A minibinder for a YgjP-like metallopeptidase domain

The binder covers a surface of the target where strands meet helices, exposing valine, leucine, alanine and proline side chains with charged residues alongside. The target is a bacterial YgjP-like metallopeptidase domain-containing protein, and the binder has 70 residues. Every structure and every change in binding described here is computed, not measured.

Target sequence: MLKVKARRVFVQRMKTRWGRCTPASACIRLNTDLAKKPPECLEYIVVHERGHLLEPTHNERFAALLDLHLPRWQHLRKQLNRLPVRHEGWEF

Starting binder: HLSAREELREAIREFRRRPGGKGMSERAALAYATALVAVRSTDSPGELRSTRRNLLRAIREFVEAERRRQ

Backbone model:
């Protein structure tokens, strides 16, 4: 597994996203609404945003990283995408 | 004696074992997310221990809140 260094985590209200990664500053920001969901949803978003420090696009390699760390990630993605806040740009 | 990193991993496992039906406080969400990040990226034993302490505090507050609602 490649070593990924995120340095800071913030929680803030967001209108259109569950999370955001700023690779230049190694920061991960999480939507406060994740606190209202089961903890596995929060874990999914953290793993997802950390993954973007390594792989900026949603491709087969990125999906393989998620499969290794969170086998049920696609279920969690579906659950989160049914809400007005969603993730964008999956290629597969 | 476990290392500070191994102690933090154990606290993360304890948090995961909690029932996931209801949500968590914003403080608990921050503590858990910070722990998930720190366990893989932080080399400072002091930061790892502080992160663990905050996570364990969040777990205790969560348990206390659930107990009062019963």
């Amino acid at each position: 597994m490649l070593k990924v260094k995120a340095r800071r985590v913030f929680v803030q209200r967001m209108k259109t996203r569950w999370g955001r990664c700023t690779p230049a500053s190694a920061c991960i920001r999480l939507n406060t609404d994740l606190a209202k969901k089961p903890p596995e949803c929060l874990e999914y978003i953290v793993v997802h945003e950390r993954g973007h420090l390594l792989e900026p696009t949603h491709n087969e390699r990125f999906a393989a990283l998620l499969d290794l760390h969170l086998p049920r990630w696609q279920h969690l993605r579906k659950q989160l995408n049914r809400l007005p806040v969603r993730h964008e740009g999956w290629e597969f | 004696h476990l290392s500070a990193r191994e102690e933090l991993r154990e606290a993360i496992r304890e948090f995961r074992r909690r029932p996931g039906g209801k949500g968590m406080s914003e403080r608990a969400a921050l503590a858990y997310a910070t722990a998930l990040v720190a366990v893989r990226s932080t080399d400072s034993p002091g930061e790892l221990r502080s992160t663990r302490r905050n996570l364990l505090r969040a777990i205790r507050e969560f348990v206390e809140a659930e107990r009062r609602r019963q």

On the binder's first helix, Phe15 rests on target Pro39 and Arg16 forms a salt bridge with target Glu43. In the following loop, Met24 makes a backbone hydrogen bond with target Ala35. The second helix supplies most of the remaining contacts, from Glu26 to Ser41. Each mutant is built on the running best, initially this design, and residues belong to the binder unless marked as the target's.

What Phe15Trp + Tyr32His + Arg40Glu does, in the prediction, is reduce binding greatly. The mutant cannot be placed reliably on the target, so its contacts are unknown. Tryptophan may fit poorly against target Pro39, and histidine may not reproduce the packing of Tyr32 on target Leu42 or its hydrogen bond to target Glu43.

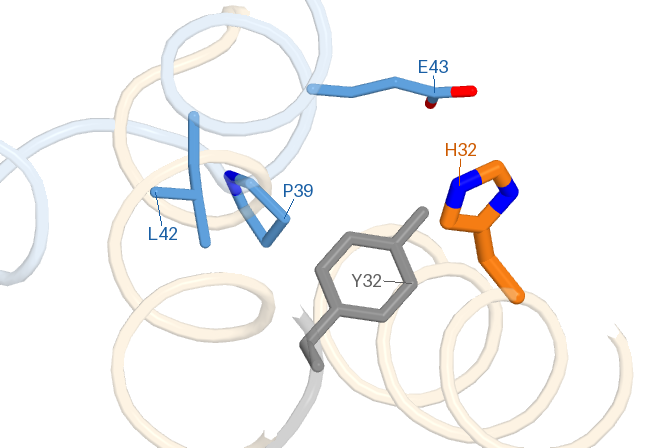
Tyr32His laid onto the earlier pose, with the old side chain gray, the new one orange, and target Pro39, Leu42 and Glu43 blue. These views use one predicted model apiece and draw its polar contacts as dashes; the discussion ignores those that don't recur across predictions.

The Ala29Val + Leu30Tyr + Arg40Trp + Asp43Glu mutant is predicted to lose much of its affinity. Leu30 had rested on the target's strand residues Val9 and Val11, where tyrosine may be too bulky. With no dependable model of the complex, however, none of the four replacements can be singled out.

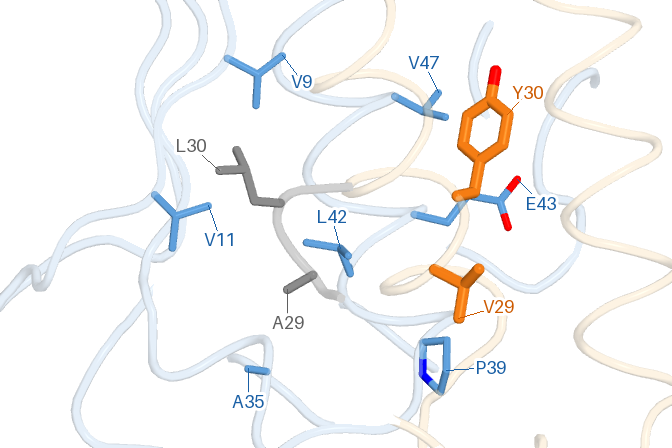
Leu30Tyr + Ala29Val superimposed on the earlier pose, near target Val9, Val11 and Ala35.

With Pro19Phe + Ala29Val + Arg40Glu, binding is expected to increase relative to the running best. Phe19 reaches target Pro39, where proline made no lasting contact. Val29 keeps alanine's contact with target Ala35 and adds target Val11 and Leu42, and Ala33 now meets that leucine too. Glu40 lies against target Met1 and Arg50, removing a positive charge from beside that arginine. Fuller hydrophobic packing and less repulsion probably both help, although their shares cannot be separated. This mutant becomes the running best.

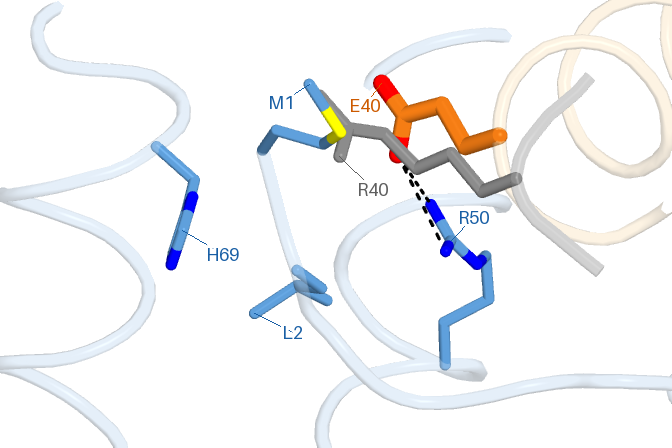
Arg40Glu with target Met1, Leu2, Arg50 and His69.

The Arg16Lys + Lys22Leu + Val29Phe + Ala33Lys mutant shows sharply reduced binding in the calculation, and its placement is uncertain. Val29 and Ala33 had both fitted against target Leu42. A large ring and a charged chain could crowd this nonpolar patch.

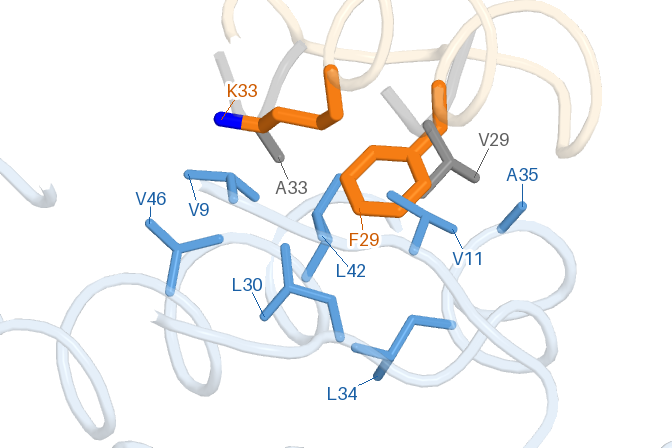
Val29Phe + Ala33Lys with target Val11, Ala35, Leu42 and Val46.

The predicted effect of Met24Val + Val29Met + Glu40Val is a large drop in binding. Val24 keeps the backbone hydrogen bond but loses methionine's packing on target Ala35, Pro39 and Leu42. Phe19 also leaves target Pro39, and Val40 retains only target Arg50. Met29 touches more of the target than valine did, yet the added contacts do not rescue the mutant.

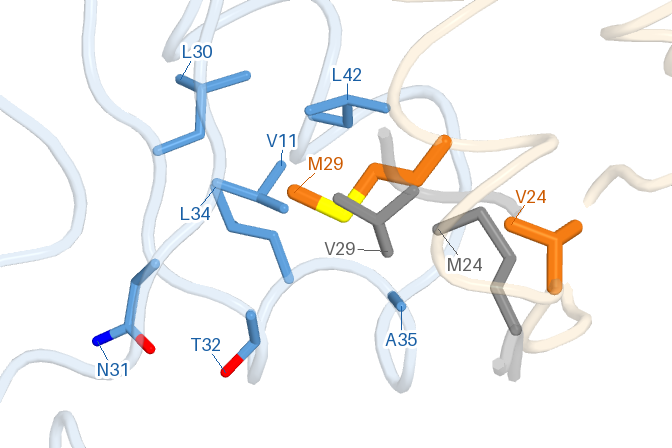
Val29Met + Met24Val with target Val11, Thr32, Leu34, Ala35 and Leu42.

The Leu30Lys + Tyr32His + Glu40Arg mutant loses a great deal of predicted affinity, and no trustworthy complex emerges. Lysine brings charge to a position that covered target Val9 and Val11, histidine offers less nonpolar surface to target Pro39 and Leu42, and arginine probably restores the repulsion with target Arg50.

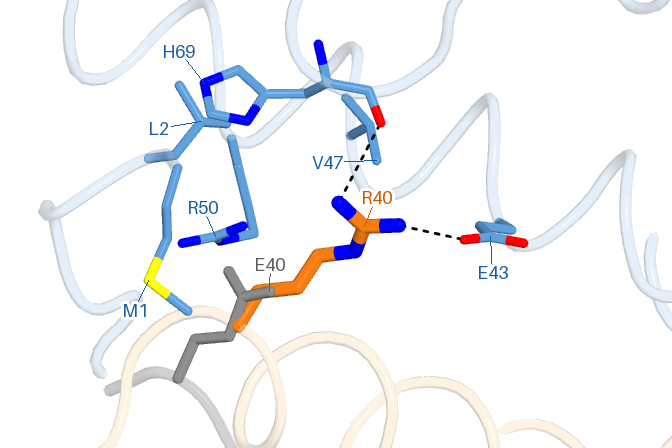
Glu40Arg with target Met1, Arg50 and His69.

Once Lys22Met + Ser25Gln + Ser41Val is introduced, binding is expected to decrease. Loop positions 22 and 25 only graze the target before and after. Val41 loses serine's packing on target Lys5, while Val37 parts from target Ala6 and Glu40 from target Met1. This suggests a looser hold on the target's amino-terminal segment.

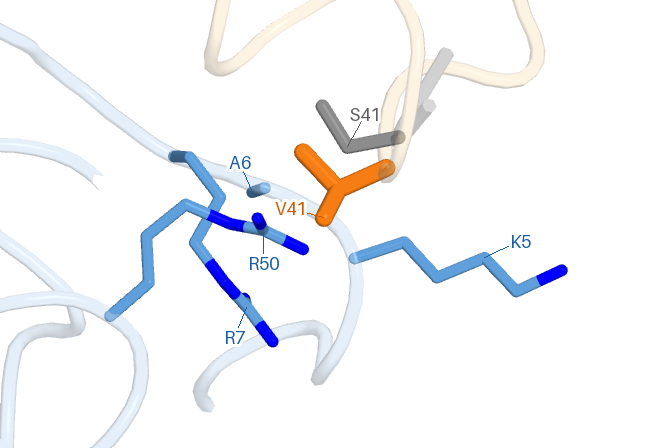
Ser41Val with target Lys5, Ala6, Arg7 and Arg50.

The Lys22Tyr + Met24Val + Glu40Tyr mutant shows much weaker modelled binding, with no well-defined position on the target. Valine again shortens the side chain that spanned target Ala35, Pro39 and Leu42, and tyrosine removes the negative charge beside target Arg50. Either could contribute.

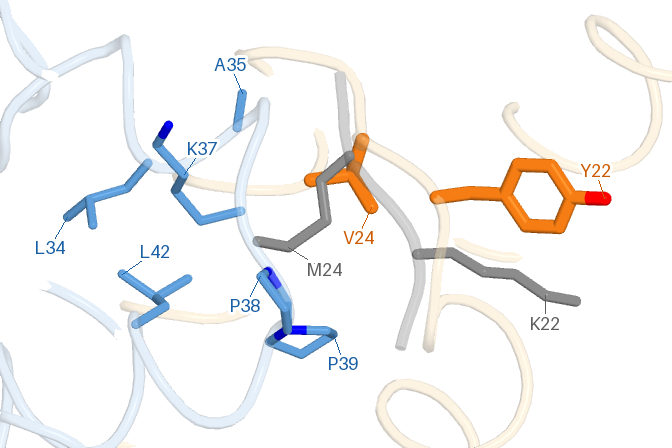
Met24Val + Lys22Tyr with target Ala35, Lys37, Pro39 and Leu42.

What Phe19Gln + Glu26Tyr + Tyr32Val + Glu40Leu does is cut predicted binding severely. The new contacts cannot be read with confidence. Phe19 and Tyr32 had both covered target Pro39, and since aromatic rings pack well against proline, losing both is a plausible cost.

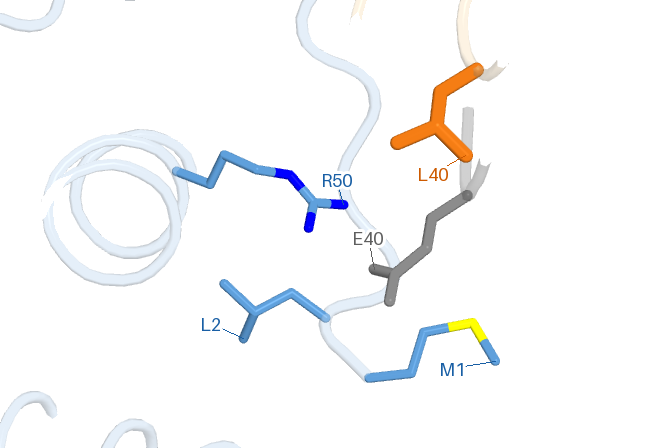
Glu40Leu laid onto the earlier pose, beside target Met1, Leu2 and Arg50.

The Phe15Ile + Gly20Pro + Glu40Lys mutant is computed to lose affinity heavily. Ile15 loses the contact with target Pro39, Pro20 makes no stable contact, and Lys40 sets a positive charge against target Arg50. The whole binder shifts, drawing Met24 off target Ala35 and Leu42, and Val29 off target Val11. Proline may contribute by restricting a loop that glycine left flexible.

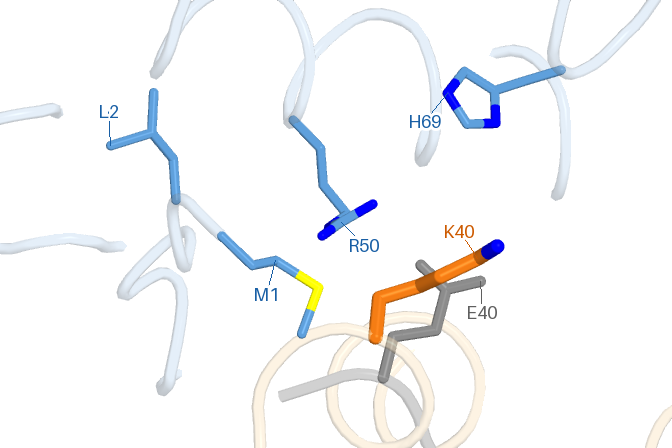
Glu40Lys with target Met1, Leu2, Arg50 and His69.

With Glu26Asp + Ala33Glu + Glu40Lys + Ser41Arg, binding is expected to fall far below the running best. No reliable pose is found, but the charges look poorly matched. Glu33 would face target Leu42, while Lys40 and Arg41 would approach the positively charged target Arg50 and Lys5.

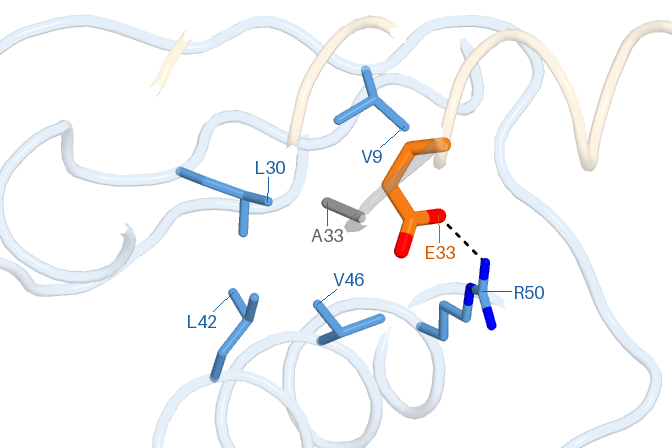
Ala33Glu with target Val9, Leu30, Leu42 and Val46.

The Tyr32Leu + Val37Ile + Glu40Arg mutant shows greatly reduced binding in the prediction. Leu32 keeps target Leu42 but loses target Pro39, Ile37 trades target Val9 for target Val46, and Arg40 brings like charge close to target Arg50. Val29 also loses target Val11, and Ala33 loses target Leu42. A new salt bridge from Glu47 to target Lys5 apparently does not compensate.

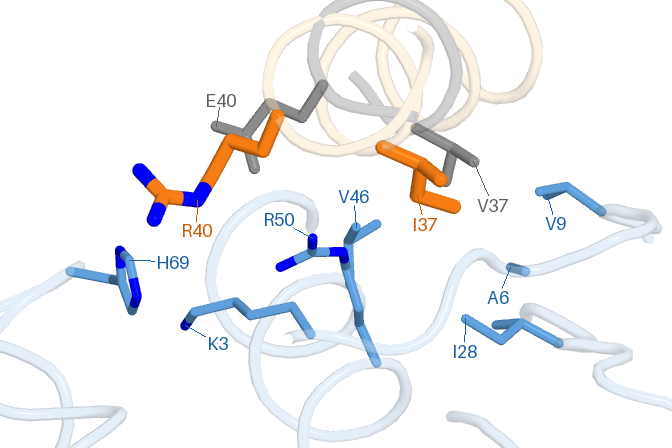
Val37Ile + Glu40Arg with target Ala6, Val9, Val46 and Arg50.

The computed effect of Ser25Ile + Glu26Pro + Val37Gln + Glu40Val is a steep loss of binding, leaving the complex unresolved. Val37 had packed against target Ala6 and Val9, a nonpolar spot that may suit glutamine poorly. The glutamates that touched target Thr32 and Arg50 are also gone.

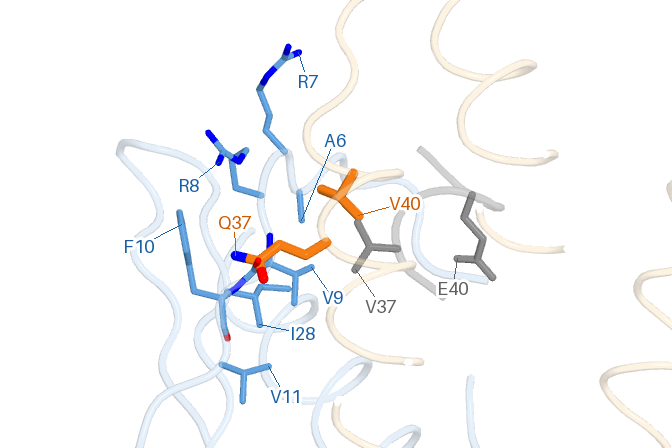
Glu40Val + Val37Gln superimposed on the earlier pose, near target Ala6, Val9 and Ile28.

The Ser25Ala + Leu30Gln + Glu40Pro mutant is predicted to lose affinity. Gln30 still rests on target Val11 but exchanges packing on target Val9 for a hydrogen bond to its backbone. Pro40 touches target Arg50 without offering a charge, and Ala33 leaves target Leu42. The new bond seems insufficient to repay these losses.

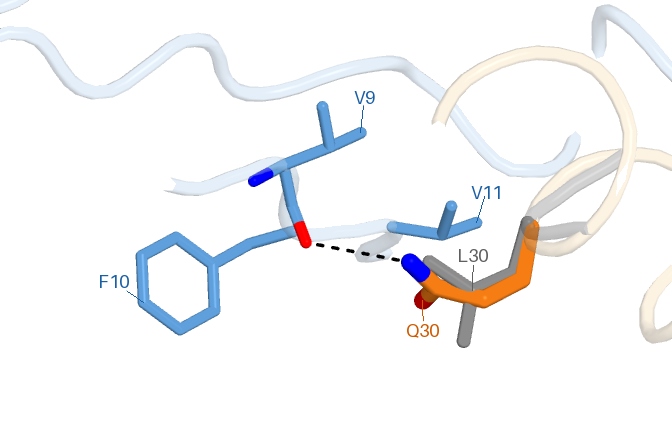
Leu30Gln with target Val9, Phe10 and Val11.

Once Phe15Tyr + Phe19Leu + Lys22Glu + Glu26Asp is introduced, binding is expected to decrease greatly. Asp26 preserves the contact with target Thr32, but the cluster around target Pro39 comes apart. Tyr15 and Glu22 make no lasting contact, Leu19 only brushes the proline, and Met24 and Tyr32 both lose it. Met24 leaves target Leu42 as well. This lost packing is the likeliest cause.

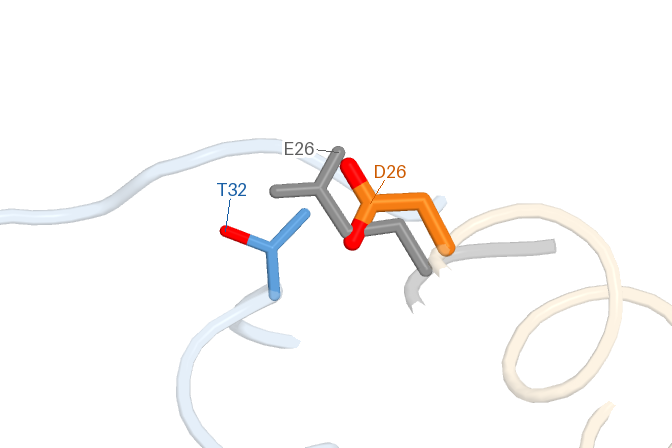
Glu26Asp with target Thr32.

The Phe19Leu + Ser25Asn + Tyr32Lys + Thr34Gly mutant shows far poorer predicted binding and cannot be positioned with confidence. Two rings that met target Pro39 are removed, and Lys32 would put a charge near target Leu42. Glycine may also destabilize the second helix.

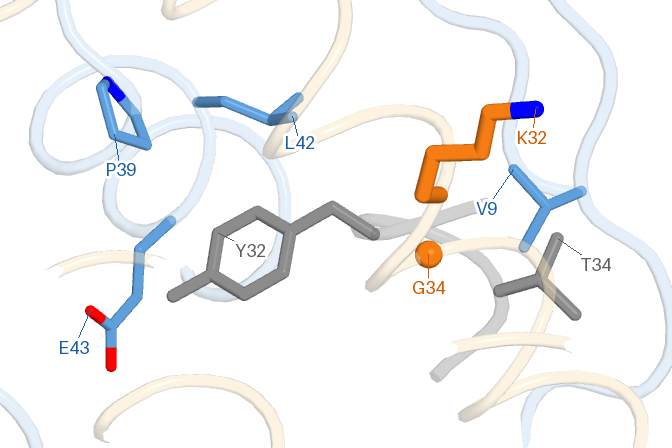
Tyr32Lys + Thr34Gly laid onto the earlier pose, near target Val9, Pro39, Leu42 and Glu43.

What Phe15Arg + Glu26Asp + Tyr32Leu + Glu40Asp does, by calculation, is weaken binding drastically. Both aspartates conserve charge while shortening reach, whereas the other replacements take aromatic rings away from target Pro39. Without a credible pose, these effects cannot be told apart.

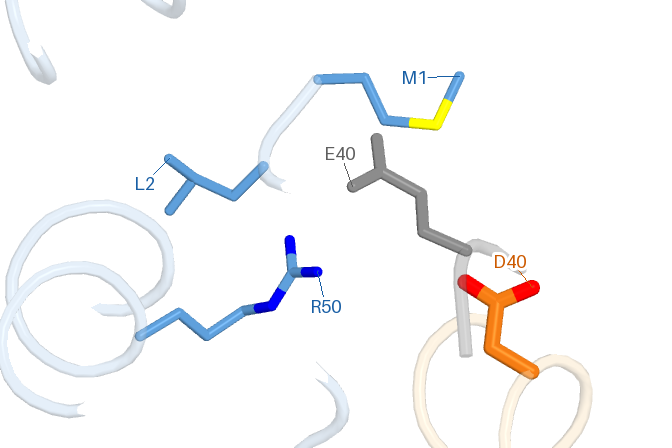
Glu40Asp superimposed on the earlier pose, beside target Met1, Leu2 and Arg50.

The Arg16Lys + Tyr32Phe + Leu36Trp + Ser41Asp mutant is predicted to gain a great deal of affinity. Trp36 keeps leucine's contacts with target Glu43 and Val46, extends to target Val47, Arg50 and His69, and hydrogen bonds to that glutamate. Its broad ring, which carries a hydrogen bond donor, seems well suited to this partly polar surface. Asp41 still packs against target Lys5 and adds a backbone hydrogen bond to it, a hydrogen bond to the backbone of target Ala6, and a salt bridge with target Arg50.

Lys16 preserves the salt bridge with target Glu43 and now packs against it, while Phe32 lies on target Leu42 and Glu43. Ala33 loses target Leu42 and Glu40 loses target Met1. The contacts point to Trp36 and Asp41, though neither is tested alone. All four replacements pass into the running best.

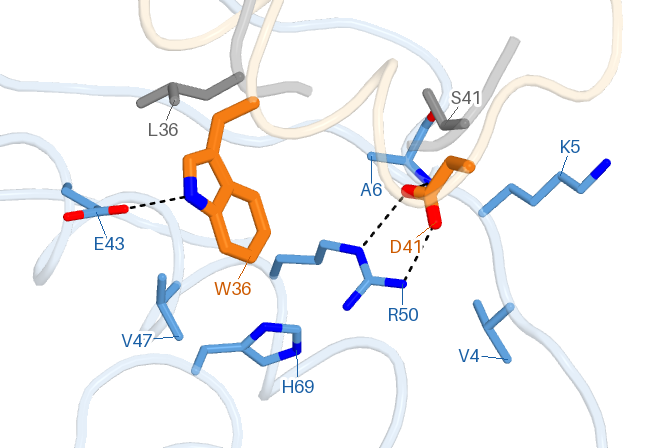
Leu36Trp + Ser41Asp with target Lys5, Ala6, Glu43, Val47, Arg50 and His69.

With Lys16Arg + Val29Ala + Phe32Tyr + Thr42Ser, binding is expected to drop far below the running best. Three replacements restore starting residues, and Thr42 had no stable target contact. The complex is no longer reliably modelled, so Trp36 and Asp41 appear to need support from elsewhere. One possible cost is that alanine cannot match valine's reach to target Val11 and Leu42.

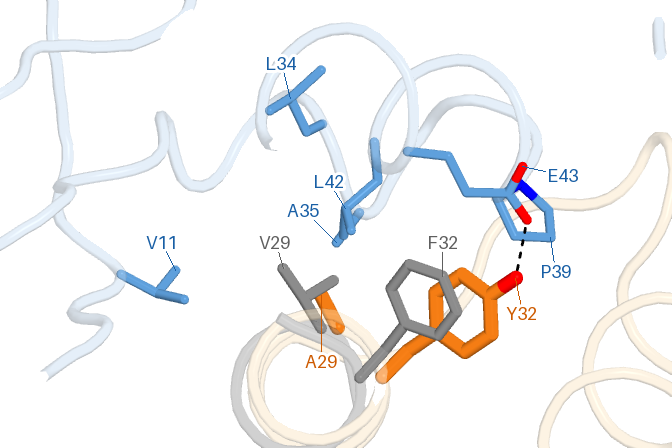
Phe32Tyr + Val29Ala with target Val11, Ala35, Leu42 and Glu43.

The best design overall therefore carries Arg16Lys + Pro19Phe + Ala29Val + Tyr32Phe + Leu36Trp + Arg40Glu + Ser41Asp. It is predicted to bind far better than the starting binder, and its interface is modelled with confidence.

Final binder: HLSAREELREAIREFKRRFGGKGMSERAVLAFATAWVAVEDTDSPGELRSTRRNLLRAIREFVEAERRRQ

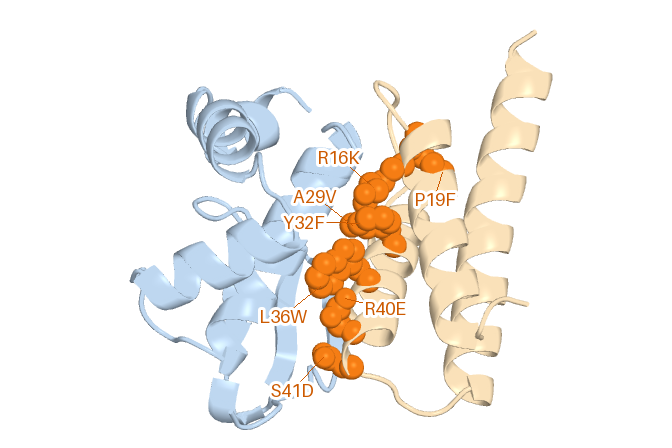
The final complex, with the target pale blue, the binder pale orange, and side chains that differ from the start as orange spheres.

Against this target, the predictions favor a close-fitting hydrophobic center. Phe15 and Phe19 cover target Pro39, while Met24 combines a backbone hydrogen bond to target Ala35 with a side chain long enough to reach target Leu42. Medium-sized aliphatic residues at positions 29, 30 and 37 cover the patch around target Val9 and Val11, and an aromatic ring at position 32 meets target Leu42.

Beside that center, they favor tryptophan at position 36, spanning the target helix from Glu43 to Arg50, together with complementary charges. Lys16 pairs with target Glu43, Asp41 with target Arg50, and Asp43 with target Lys5. Glutamate is retained at position 40, although it is not among the main final contacts.

The predictions disfavor mutants that put positive charge at position 40 or 41, introduce charge at 30, 32 or 33, shorten Met24, enlarge Val29 or strip the rings from around target Pro39. Because every replacement comes in company with others, these preferences are firmer for the combinations than for any single residue.